The target is the XisI protein from Bacteroidota.

Target sequence: MDKITQYQQIILALLQEYAAIKKTLTPGITSQLLIDRENHHYQLLSIGWHNNRFTYTIAFHFDIIDGKIWIQQNNTDALIADELVEKGVSREDIVLGFVPEKAREYSGYGMG

Starting binder sequence: MTLEELLEKLEEEFEENGTVNIAEADEELAEFGFPNFNISQLAGSKEEKIEAMFRIVEVYIAEQ

All structures and outcomes here are computational predictions, and none has been tested by experiment.

## L42Q

The mutation L42Q, in a loop of the binder, is predicted to be strongly deleterious. In the starting design, our template, L42 rests against the target's S107. With glutamine there, the binder can no longer be placed reliably on the target. The side chains are similar in size, so the likely problem is the polar amide.

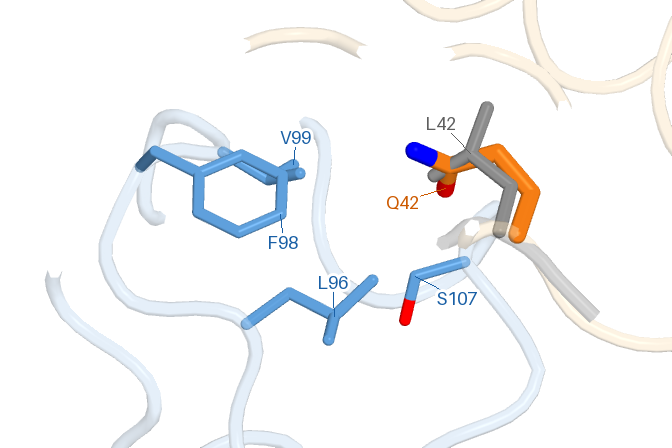
L42Q is shown with the old side chain in gray, the new one in orange, and target residues L96, F98, V99 and S107 in blue. Only one of the repeated predictions is pictured each time, with dashes for its possible hydrogen bonds; only those that persist from model to model count as bonds in the text.

## Q41V

One position earlier, Q41V is far inferior to the template by the score. Q41 lies against target residues N74, L79 and F98, and hydrogen-bonds to N74 and the backbone of A78 and I80. The mutant has no dependable binding mode, plausibly because a short, nonpolar side chain can make none of those bonds.

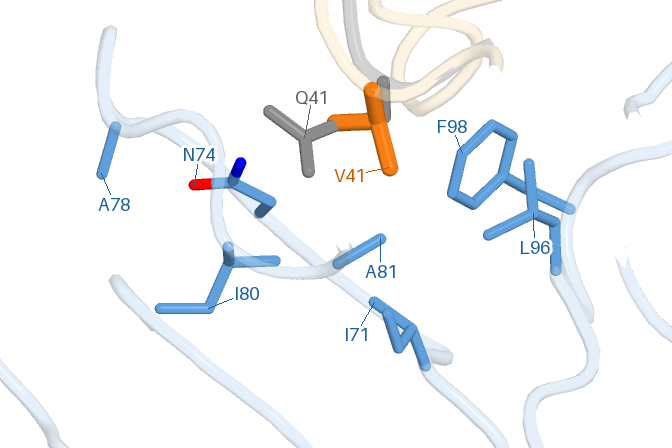
The Q41V site is shown with target residues including N74, A78, I80 and F98.

## L42M

L42M is predicted to be deleterious, so leucine stays. Methionine keeps the contact with the target's S107 and also reaches L96 and V99. The added contacts do not explain the decline, though ordering a more flexible side chain may carry a cost.

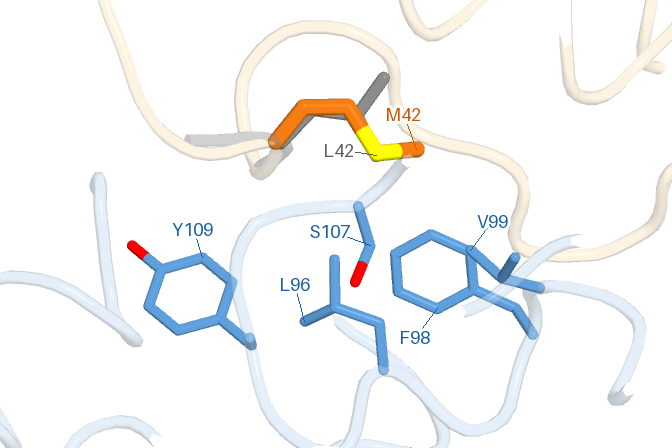
L42M appears beside the target's L96, F98, V99, S107 and Y109.

## R55W and I56F

Together, R55W and I56F in the binder's third helix give a markedly inferior mutant by the score. In the template, both residues lean on the target's Y106, and I56 also meets V99 and A103. The mutant's placement is uncertain. Two aromatic rings may be too bulky here, but neither mutation can be blamed individually.

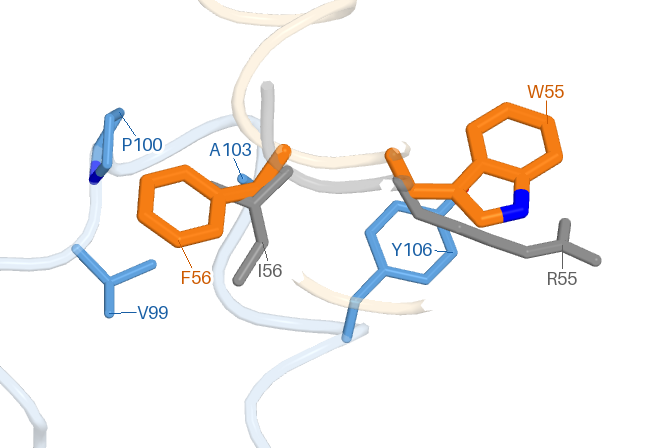
R55W and I56F are drawn with the target's V99, P100, A103 and Y106.

## F37Y

Back in the loop, F37Y is inferior to the template by the score. F37 sits against the target's F98, whereas tyrosine only grazes it, and the binder's F34 loses contact with the target's P100. Accommodating the hydroxyl may shift this part of the loop.

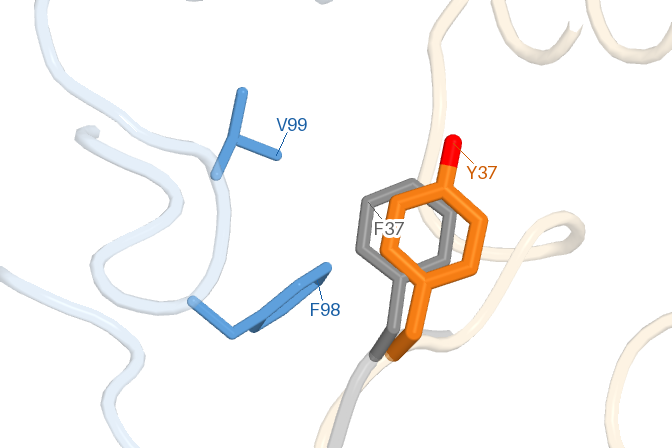
F37Y is shown next to the target's F98 and V99.

## L42E

The prediction for L42E is strongly deleterious. Leucine's contact with the target's S107 gives way to a complex too uncertain to interpret. As with glutamine, a polar group seems poorly suited here, and a carboxylate is especially costly to remove from water.

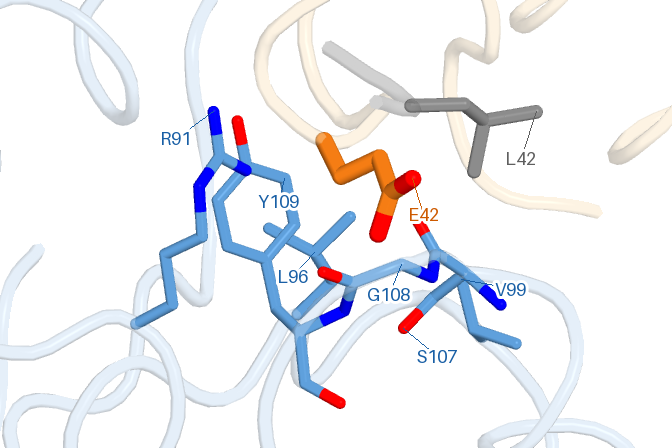
The L42E mutant is laid onto the template's pose, with target residues including L96, V99 and S107.

## I22F and N36G

Combining I22F, in the second helix, with N36G, in the loop, is predicted to be beneficial. Position 22 makes no consistent target contact before or after. N36 lies against the target's Q73 and hydrogen-bonds to it, while glycine only brushes Q73 and F98, so the contacts do not explain the gain. Glycine might relax the loop, or phenylalanine might stabilize the fold, but their effects cannot be separated. Both mutations enter the template.

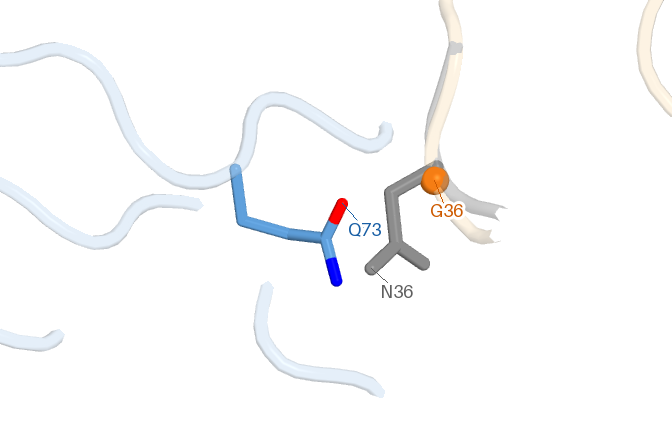
The N36G mutation is shown with the target's Q73.

## I56E

Against this new template, I56E in the third helix is far inferior by the score. Isoleucine covers a hydrophobic patch formed by the target's V99, A103 and Y106. Glutamate leaves the binder without a trustworthy placement, probably because that patch offers little to compensate a buried charge.

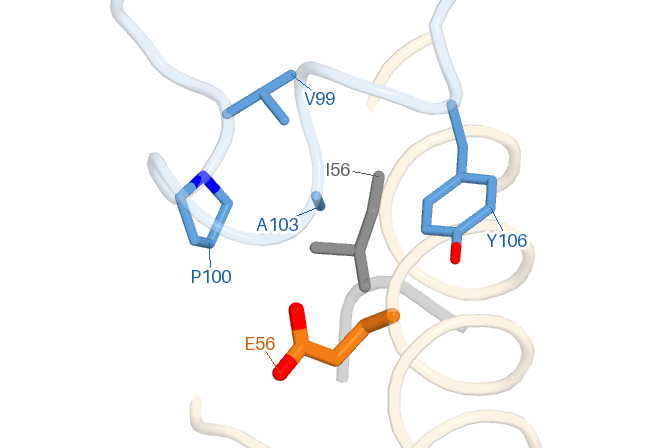
I56E appears with target residues V99, P100, A103 and Y106.

## L42H

L42H is predicted to be highly deleterious. Where leucine meets the target's S107, histidine yields no reliable arrangement to inspect. Its ring changes both shape and polarity, and the result fits the poor tolerance for polar groups suggested by glutamine and glutamate.

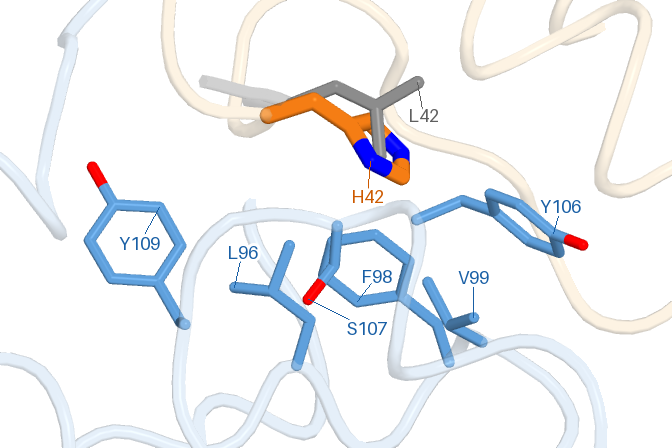
L42H is drawn among target residues including L96, V99, Y106 and S107.

## L42F

By the score, L42F is greatly inferior to the template. Phenylalanine retains the target's S107 and adds L96, V99 and Y106, while the binder's Q41 regains a contact with the target's L79. However, binder residues F34 and F37 lose their respective partners, P100 and F98. The larger ring seems to fit at the expense of the rest of the loop, so hydrophobicity alone is probably not enough.

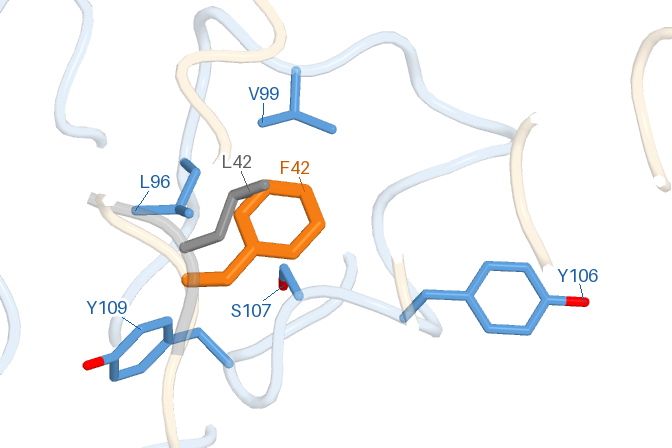
L42F is shown with the target's L96, V99, Y106, S107 and Y109.

## F37W

The loop mutation F37W is predicted to be severely deleterious. Tryptophan makes only glancing contact with the target's F98, against which phenylalanine sits snugly. The binder's N38 also loses its hydrogen bond to the backbone of the target's N74, and Q41 no longer nestles against that residue. Taken with F37Y, this suggests little room for anything larger than phenylalanine.

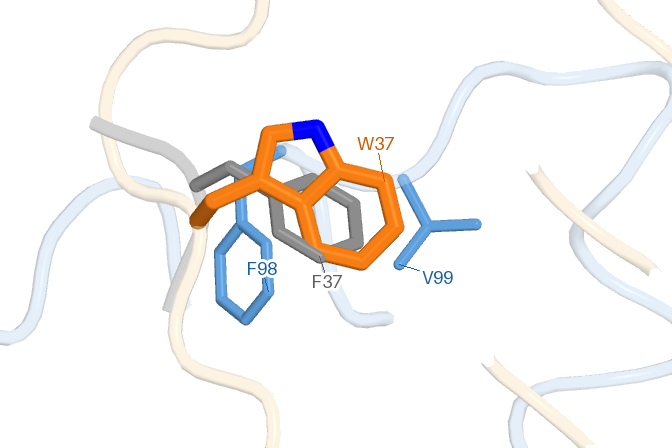
F37W appears alongside target residues F98 and V99.

## Q41W

Q41W gives a mutant that is far inferior by the score. Tryptophan still touches the target's N74 and F98, but glutamine's hydrogen bonds to N74 and the backbone of A78 and I80 are gone. The binder also loses the F34 contact with P100 and the N38 bond to the N74 backbone. As with valine, hydrophobic surface appears to be a poor substitute for these hydrogen bonds.

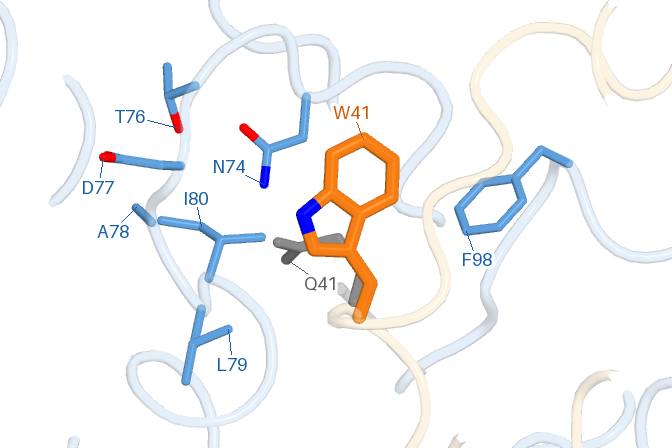
Q41W is drawn with target residues including N74, A78, I80 and F98.

## Q41E

At the same position, Q41E is predicted to be strongly beneficial. Glutamate keeps the hydrogen bond to the target's N74, bonds to the backbone of I80 and A81 instead of A78 and I80, and fits against L79, I80, L96 and F98. I80 and A81 lie at the start of a helix, where free backbone NH groups welcome a negative charge. That probably explains why a carboxylate outdoes the similarly shaped amide. E41 joins the template.

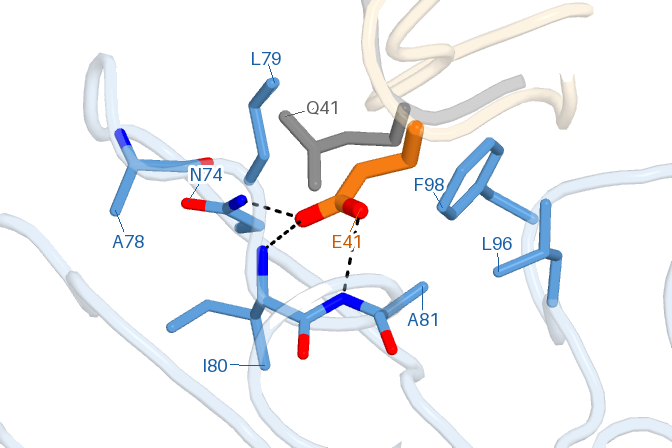
Q41E is shown among the target's N74, A78, L79, I80, A81, L96 and F98.

## S40A

Next door in the loop, S40A is predicted to be neutral. Serine and alanine both just skim the target's L79, suggesting that the hydroxyl contributes little. The template keeps serine.

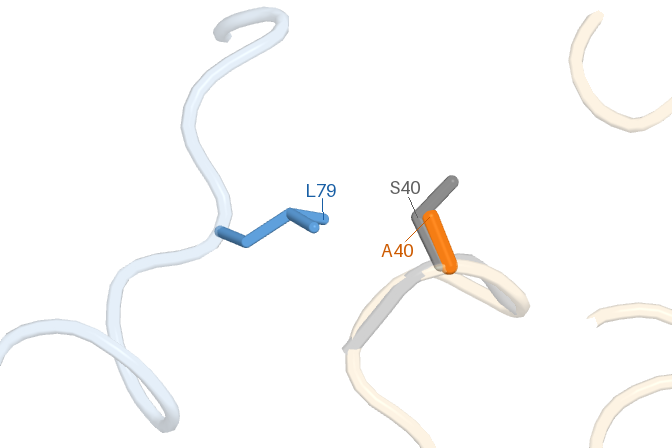
S40A appears beside the target's L79.

## E63S

Near the end of the third helix, E63S is markedly inferior by the score. E63 lies along the target's K102 and forms a salt bridge with it. With serine, the binder's position becomes uncertain. Serine has neither the reach nor the charge of glutamate, which suggests that this pairing helps to anchor the helix.

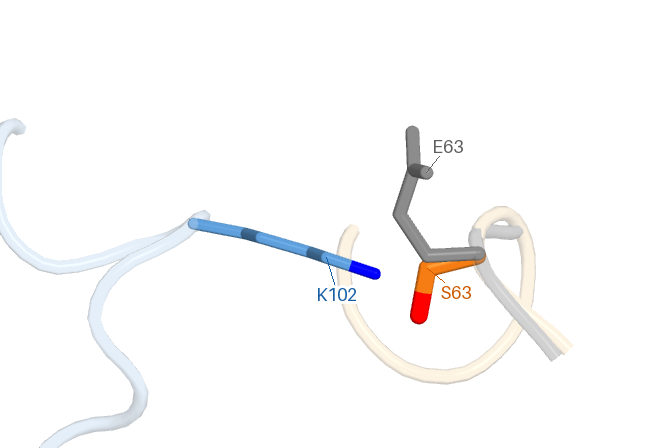
The E63S mutant is laid onto the template's pose, with the target's K102 drawn.

## P35E

The loop mutant P35E is superior to the template by the score. Proline has no persistent target contact, and glutamate makes only a marginal one with F98, so the contacts explain little. Releasing proline's backbone constraint may let the loop settle more comfortably. The mutation is kept.

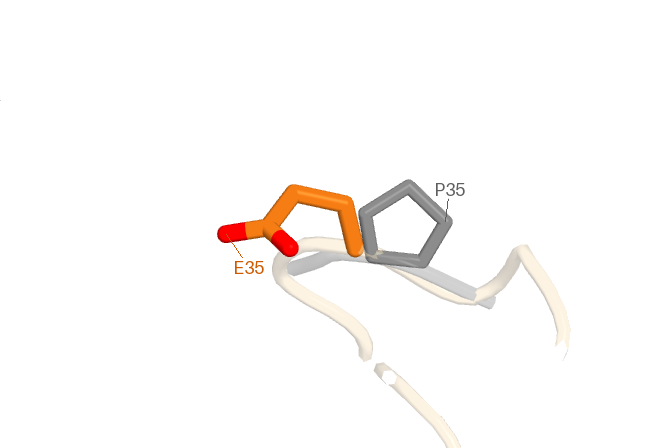
P35E is shown alone, with no target residue close enough to draw.

## The final design

The best design carries I22F, P35E, N36G and Q41E. It is far superior to the start by the score, and its interface is predicted with confidence.

Final binder sequence: MTLEELLEKLEEEFEENGTVNFAEADEELAEFGFEGFNISELAGSKEEKIEAMFRIVEVYIAEQ

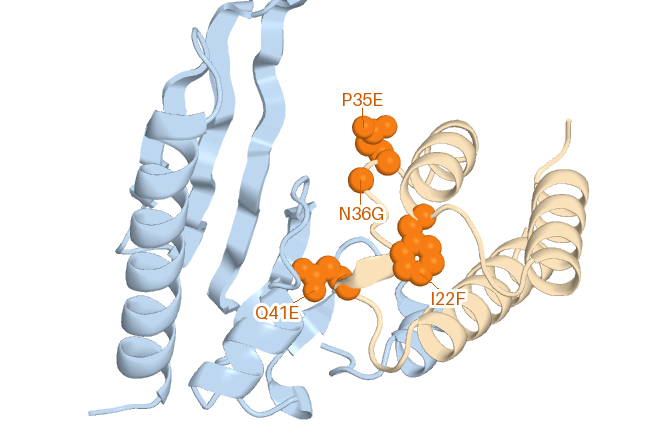
The whole final complex is shown with the target in pale blue, the binder in pale orange, and the side chains that differ from the start as orange spheres.

The predictions favor a binder that engages this target with a closely fitted loop and a helix. In the loop, the clearest gain comes from glutamate at position 41, hydrogen-bonded to the target's N74 and the backbone of I80 and A81. Valine and tryptophan are strongly disfavored there. Position 42 prefers leucine against the target's S107, and position 37 prefers phenylalanine against F98. Three binder residues that were never varied complete the loop's contacts: F34 meets the target's P100, N38 bonds to the N74 backbone, and A43 pairs backbone to backbone with S107. Position 40 accepts serine or alanine, while glutamate at 35 and the pair F22 and G36 are favored despite little direct contact.

On the helix, the predictions favor isoleucine at 56 over the target's V99, A103 and Y106, and glutamate at 63 opposite K102. The binder's R55, V59 and Y60 line the same surface, with R55 hydrogen-bonded to the target's Y106 in the final model. The changes to avoid, by these predictions, are polar residues at 42, a negative charge at 56, paired aromatics at 55 and 56, loss of the salt bridge at 63, and larger rings at 37 or 42, which cost contacts elsewhere in the loop.